A nanobody against a HotDog ACOT-type protein

The target, a HotDog ACOT-type domain-containing protein from Planctomycetota (possibly one domain of it): MSSQSSDPTLISTTHLVKSEDLNHHQTLYAGRCTEWCVQMAYIAAENCFDEARPVVFMSIRSLSMRTPARLGEILRFEGRVDYIGESTIGIKVDAWKLQPKDDPKPVATGTFLFCTVDEQGRAEPHGLPALAGASSASQRRWKQDDLAVGRSPA

The starting nanobody, numbered sequentially rather than by an antibody scheme: QVQLVESGGGLVQAGGSLKVSCAASGRTLSKPASAWFRQAPGKEREFVSGIITRNLRPYADSVKGRFTISRDNTKNTVSLQMDSLKPEDTAVYYCAALERNSNKDLSVEDIDYWGQGTQVTVSS

Computed backbone of the complex, before any changes:
Amino acid sequence: MSSQSSDPTLISTTHLVKSEDLNHHQTLYAGRCTEWCVQMAYIAAENCFDEARPVVFMSIRSLSMRTPARLGEILRFEGRVDYIGESTIGIKVDAWKLQPKDDPKPVATGTFLFCTVDEQGRAEPHGLPALAGASSASQRRWKQDDLAVGRSPA
Amino acid sequence: QVQLVESGGGLVQAGGSLKVSCAASGRTLSKPASAWFRQAPGKEREFVSGIITRNLRPYADSVKGRFTISRDNTKNTVSLQMDSLKPEDTAVYYCAALERNSNKDLSVEDIDYWGQGTQVTVSS
Repeated sequence: MSSQSSDPTLISTTHLVKSEDLNHHQTLYAGRCTEWCVQMAYIAAENCFDEARPVVFMSIRSLSMRTPARLGEILRFEGRVDYIGESTIGIKVDAWKLQPKDDPKPVATGTFLFCTVDEQGRAEPHGLPALAGASSASQRRWKQDDLAVGRSPA
Repeated sequence: QVQLVESGGGLVQAGGSLKVSCAASGRTLSKPASAWFRQAPGKEREFVSGIITRNLRPYADSVKGRFTISRDNTKNTVSLQMDSLKPEDTAVYYCAALERNSNKDLSVEDIDYWGQGTQVTVSS
């Protein structure tokens, strides 16, 4: 489990895989896992602000399923800010299944884009400064993907 | 009108720890973001860590898991606890402050106030 205990922006949620969460192959339904990833990402995006404000989900930039999860397994989801645009916030989520006697196994990883909005649902600058080091290839790709989401002219 | 003064730099052996602190005085900044930058000999000044909001504290990849930024509002200080130090961490460490708005970044070009710097040297 890649935990950065010295990073206060790293937050987590935990989910028990129940019978209602399974597909016909007796593994965690990918849609449910995706829902849990987006919920983790939403919480992480809201956590950027001292006071709650409207944010909306814009896109799944990437999502990879690694290891199946089964009935009764416990999943830990971790979210962190990976990108700050003008009106957007990019979140990386990692999910692991916890194992009693072994290191956690990766279940999923993804990147998700959120947007701060006004009362009419239009994009609104959030006032957060962009992360330093934005010249990396990762940050350039985030910026490209952010711009490609396509927002209505205001 | 705003002065930032760093302290706590020095010489430390690889694997050791050091804490640098930054005291602010003068005008109270509106919605400040605080940051630490560093500059090694022959290199550009680079971002190390910042506090944008209480809950948003980014770290450069090279220091994640080893450095911890904190703020003490009663003393008006921002500190950087540096653990597991490496020779590559040797640099002058600069305290930085920025009044937040939507058209600024935590970048050298956008920083509003700089401290004088404090030297950190990590011997092998």

The site on the target comprised helix residues N47 and C48, strand residues R80, V81 and I84, and loop residues S6 to T9, D50 and G127 to A134. The nanobody's CDR2 met the region around target C48 and reached target D7 to T9, while both CDR2 and CDR3 lay against the largely nonpolar stretch around target P129. All structures and outcomes here came from computational prediction, and none was measured in a laboratory. Each step made replacements in the nanobody and was compared with the parent, the best design up to that point.

The first step, N101→V in CDR3, was predicted to impair binding severely. N101 had no persistent contact with the target, yet the valine variant could not be placed with confidence. The contacts did not explain this, though a β-branched residue may have disturbed the loop's shape. The parent was kept.

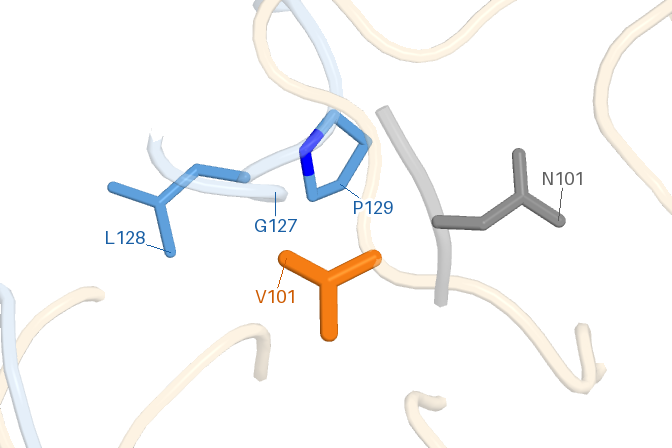
N101→V laid onto the parent's pose near target G127, L128 and P129, with the old side chain gray, the new one orange and target residues blue. Each close-up shows one of several predicted models, with close polar atoms joined by dashes; the description keeps to bonds found in a majority of the models.

R100→L/D105→S, both in CDR3, gave a large predicted gain. Leucine rested against target P129 as arginine had, and serine took over the aspartate's contact with target A130. With the partners unchanged, a plausible reading is that uncharged side chains suited this nonpolar stretch better, since charges are costly to shield from water. Neither replacement could be credited alone, and both were carried forward.

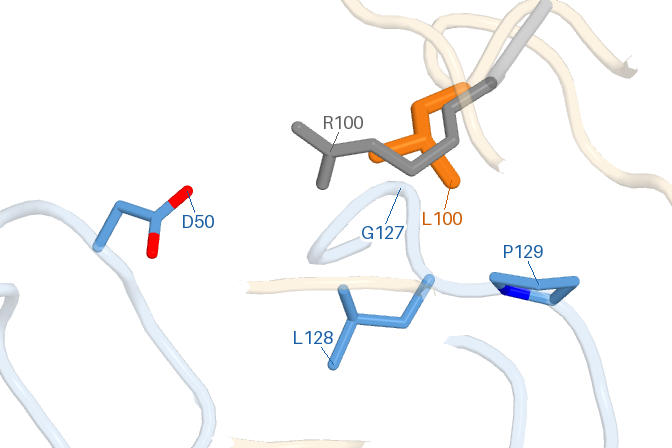
R100→L with target D50, G127, L128 and P129.

With R54→K in CDR2, the modelled interface improved. Lysine kept the hydrogen bond from its backbone to target D50 but lacked the arginine's salt bridge to that residue. Elsewhere, binder L106 gained contact with target A132, while framework K64 came near the like-charged target R80. These mixed changes offered no clear cause, but the salt bridge appeared dispensable. This variant became the parent.

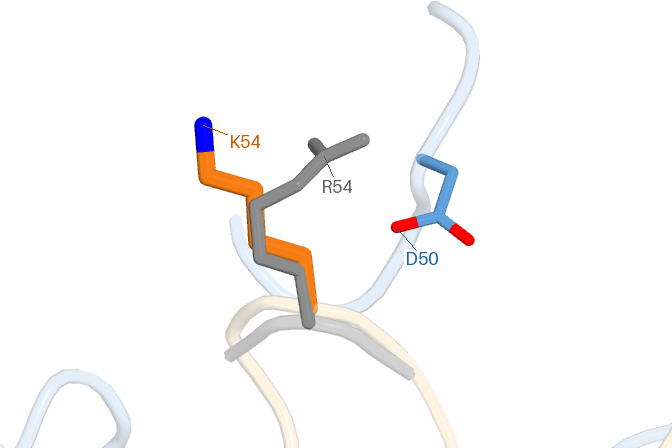
R54→K beside target D50.

Next came L56→I/S105→D, a large predicted loss that left no reliable binding position. In the parent, CDR2's L56 had nestled against target C48 and V81, and S105 had touched target A130. Isoleucine branches closer to the backbone than leucine and may have fitted poorly, while aspartate returned a charge to the nonpolar stretch. Either could have contributed, and both were dropped.

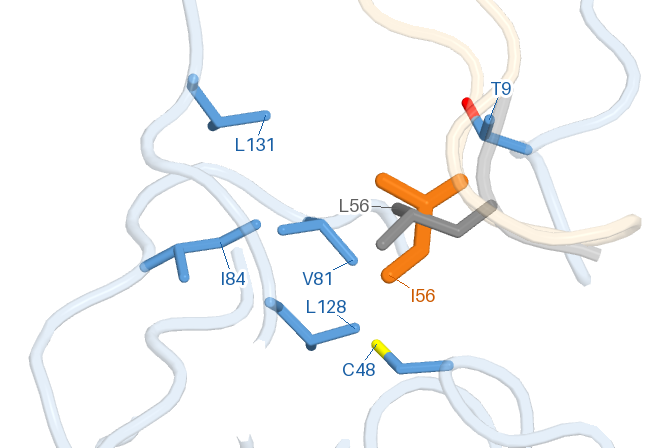
L56→I among target C48, V81, I84, L128 and L131.

I52→L in CDR2 was predicted to impair binding. Both side chains lay against target P129, and the variant even added contacts from binder L56 to target L128 and from binder L106 to target L131. The contacts therefore did not account for the loss, which may reflect a preference for isoleucine's shape here. I52 stayed.

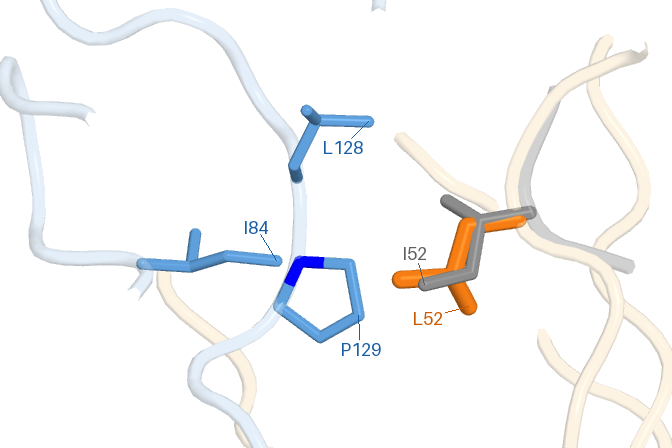
I52→L near target I84, L128 and P129.

The modelled interface deteriorated sharply with P58→Y. Tyrosine still met target L131, as the CDR2 proline had, but the nanobody shifted. Although binder L56 reached target L128, CDR3 lost ground: S105 left target A130, and L106 lost both its backbone hydrogen bond to A130 and its contact with target A132. The larger ring probably could not be housed without displacing the neighbouring loop, and proline was retained.

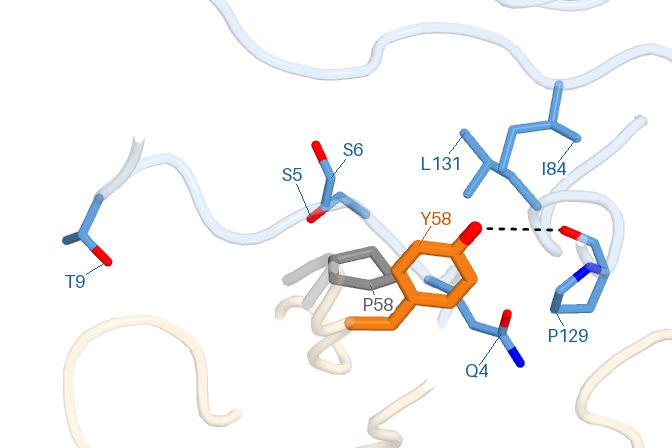
P58→Y with target S6, T9, I84, P129 and L131.

K54→R/I111→M brought a predicted gain and became the new parent. Arginine restored the salt bridge to target D50, whereas CDR3 position 111 had no lasting target contact before or after. At target P129, binder N101 came into contact as L100 and L106 withdrew. Because position 54 had reverted, this design differed only by M111 from the R100→L/D105→S design, which it also surpassed. That comparison pointed to methionine as helpful, perhaps through an indirect effect on how CDR3 sat.

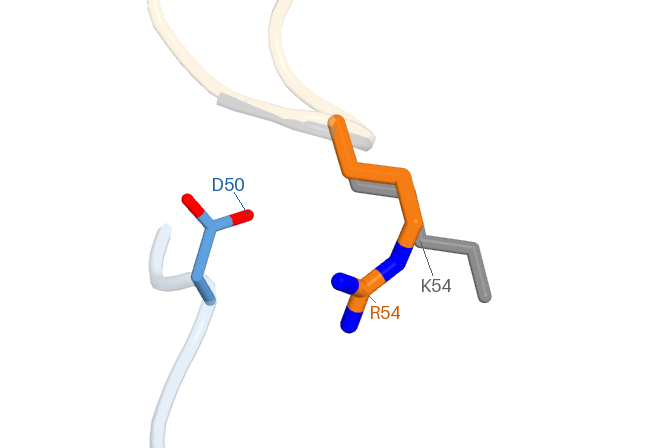
K54→R beside target D50.

For K104→R/V108→A in CDR3, the result was a predicted loss. Position 104 bonded to target A130 backbone to backbone with either side chain, and position 108 made no regular contact in either form. Around target P129, binder L100 and L106 took the place of L98 and N101. The pair may have rearranged the loop, but no direct contact explained the loss, and neither replacement was kept.

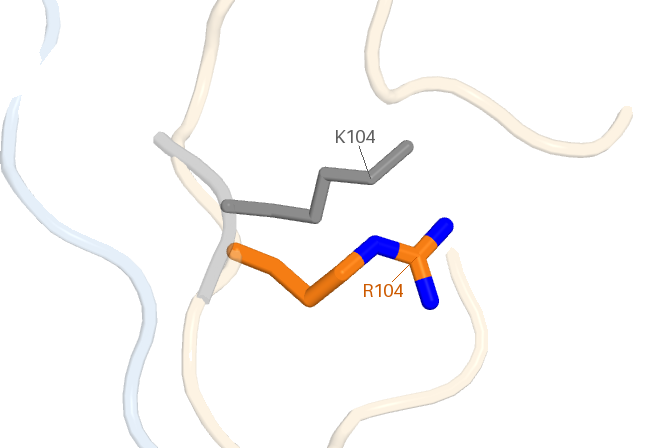
K104→R, with no target residue close enough to be drawn.

R54→V/L98→T was predicted to impair binding greatly. Valine preserved the backbone hydrogen bond to target D50 but could form no salt bridge. In CDR3, the shorter, more polar threonine lost the leucine's contact with target P129, which binder N101 also left as L100 and L106 moved in. Since lysine had done well without the salt bridge, its absence alone was an unlikely cause. Valine's shape or lack of charge, or the missing leucine, could have mattered. The parent stood.

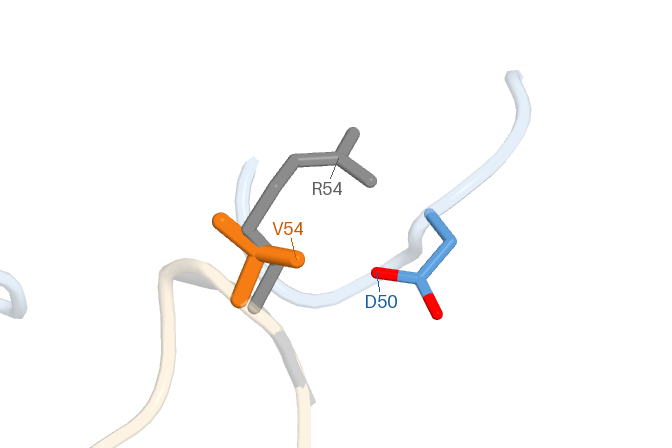
R54→V next to target D50.

The modelled interface deteriorated with L98→F/N101→Y. Phenylalanine held the leucine's contact with target P129. Tyrosine gave up the asparagine's contact there and lay against target H126 and G127, forming a backbone hydrogen bond with G127. Binder L56 and L106 gained nonpolar contacts, but S105 came away from target A130. Two aromatic rings may have crowded CDR3, though their effects could not be separated. Both were discarded.

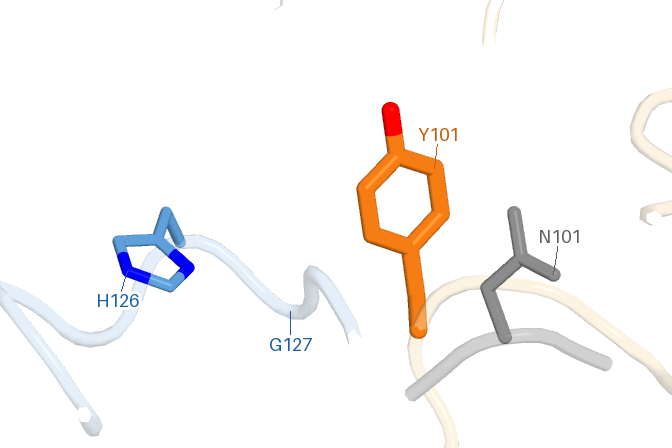
N101→Y near target H126 and G127, with the parent laid onto the variant's pose.

L56→Y produced a large predicted loss. Where leucine had touched target C48 and V81, tyrosine touched V81, I84 and L131 and hydrogen-bonded to the backbone of target P129. The nanobody moved, and binder R54 and N55 found new partners at target T9 and I11. The hydrogen bonds from binder T53, R54 and N55 to target C48, D50 and N47, respectively, all broke. The bulky ring seemed to have pried CDR2 from its polar anchors, so leucine remained.

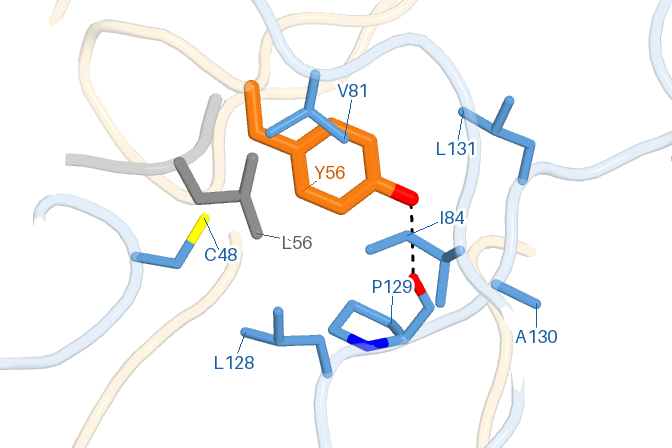
L56→Y among target C48, V81, I84, P129 and L131.

With I52→Y, binding was predicted to be impaired. Isoleucine had contacted target L128 and P129. Tyrosine kept these, extended to target I84 and L131, and hydrogen-bonded to the backbone of target A130. Binder P32, A33 and S107 also joined the interface, but P58 lost target L131 and N101 lost target P129. As with leucine here, extra contacts did not make a better design, which suggested that fit mattered more than reach. The parent was unchanged.

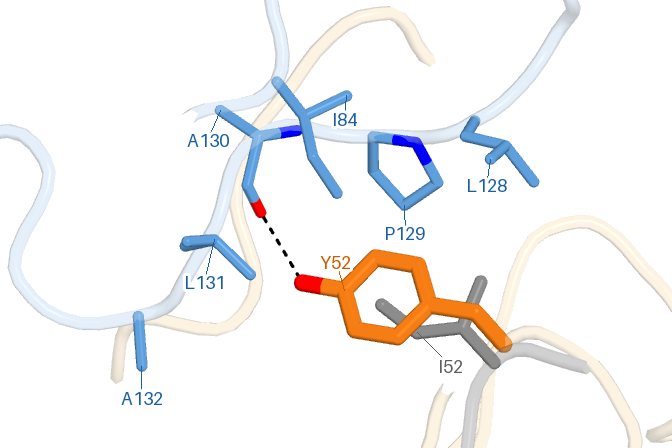
I52→Y with target I84 and L128 to A132.

N55→Q in CDR2 was a large predicted loss. Asparagine had both touched and hydrogen-bonded to target N47, whereas glutamine only touched it. Binder L56, L100 and L106 gained nonpolar contacts, and N101 left target P129. Glutamine carries the same amide on a chain one carbon longer, so the likeliest explanation was that the amide no longer lined up with its partner. N55 was kept.

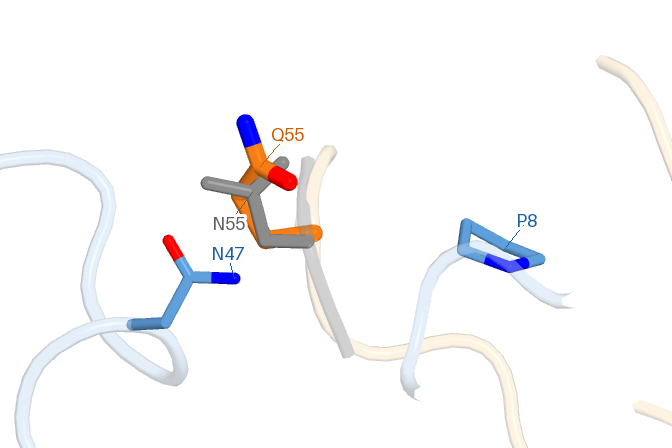
N55→Q near target P8 and N47.

After L106→R in CDR3, the modelled interface deteriorated. Arginine retained the backbone hydrogen bond with target A130 but lay against target P129 instead of A132. The nanobody shifted: binder K104 and S105 lost their hold on target A130, while V108 formed a backbone bond to it. A long, charged side chain apparently suited this nonpolar spot less well than leucine, and it was not adopted.

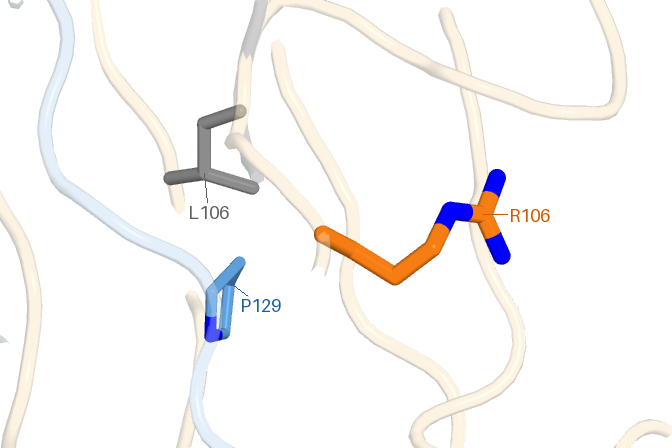
L106→R beside target P129, with the parent laid onto the variant's pose.

Y59→D/L106→I was predicted to impair binding substantially. CDR2's Y59 had rested against target D7, so aspartate put one negative charge beside another, and binder R57 lost target T9. Isoleucine at 106, like arginine, kept the backbone bond to target A130 but traded target A132 for P129. Charge repulsion was a plausible cause, though the change at 106 may have contributed. Neither went forward.

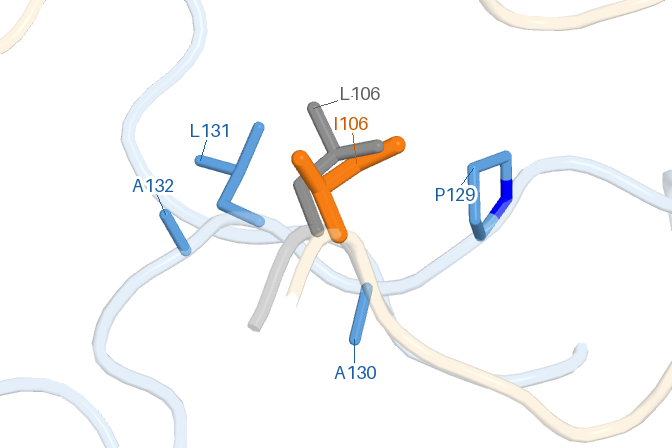
L106→I alongside target P129, A130, L131 and A132.

T53→V/K104→Y led to a large predicted loss, with no trustworthy placement of the nanobody. CDR2's T53 had touched target C48 and D50 and hydrogen-bonded to the C48 backbone. Valine has nearly the same shape but lacks the hydroxyl, so it may have removed an anchor. Tyrosine could also have upset the backbone pairing of position 104 with target A130, leaving the blame unresolved. The parent was retained.

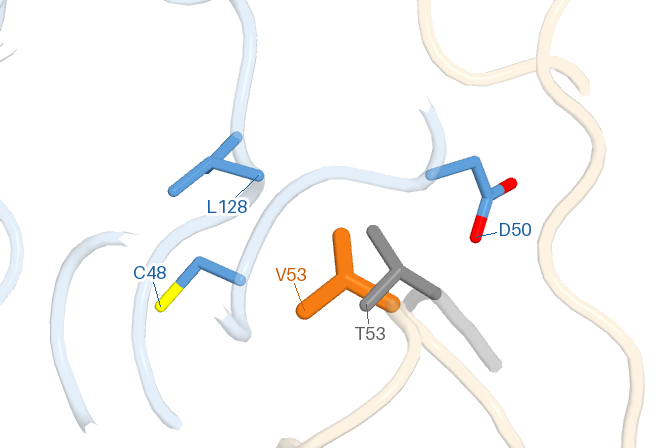
T53→V with target C48, D50 and L128.

The best design overall was the one reached through K54→R/I111→M. It differed from the start by R100→L/D105→S/I111→M, had a confidently modelled interface, and was predicted to bind far better.

Its sequence: QVQLVESGGGLVQAGGSLKVSCAASGRTLSKPASAWFRQAPGKEREFVSGIITRNLRPYADSVKGRFTISRDNTKNTVSLQMDSLKPEDTAVYYCAALELNSNKSLSVEDMDYWGQGTQVTVSS

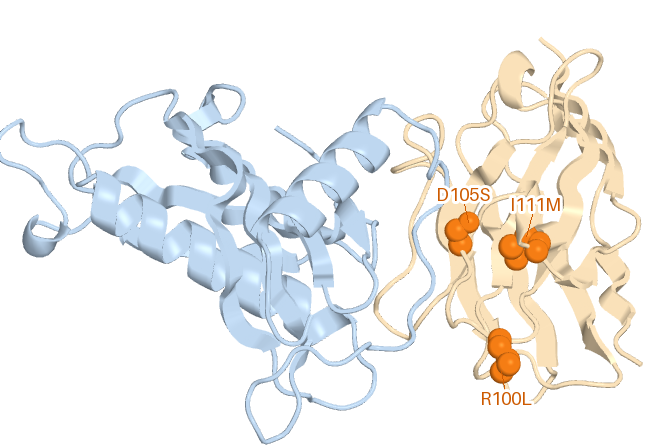
The whole final complex, with the target pale blue, the nanobody pale orange and the side chains that differ from the start as orange spheres.

For this target, the predictions favor a closely fitted CDR2. Binder N55 supplies a short amide for target N47, T53 a hydroxyl for the backbone of target C48, and position 54 a backbone bond to target D50, with either arginine or lysine as its side chain. Around them, the preferred residues are nonpolar and modest in size: I52 against target L128 and P129, L56 against target C48 and V81, and P58 against target L131. Y59 covers target D7, and framework F47 meets target A132.

In CDR3, the predictions favor backbone bonds from positions 104 and 106 to target A130, leucine at 106 against target A132, and L98 and N101 beside target P129. They also favor the uncharged pair L100 and S105, and methionine at 111 despite its lack of direct contact. They argue against tyrosine at 52, 56 or 58, valine at 101, arginine at 106 and probably an acidic residue facing target D7. Even conservative replacements at 52 and 55 were predicted to cost binding, so preserving the existing fit appears to matter more than adding contacts.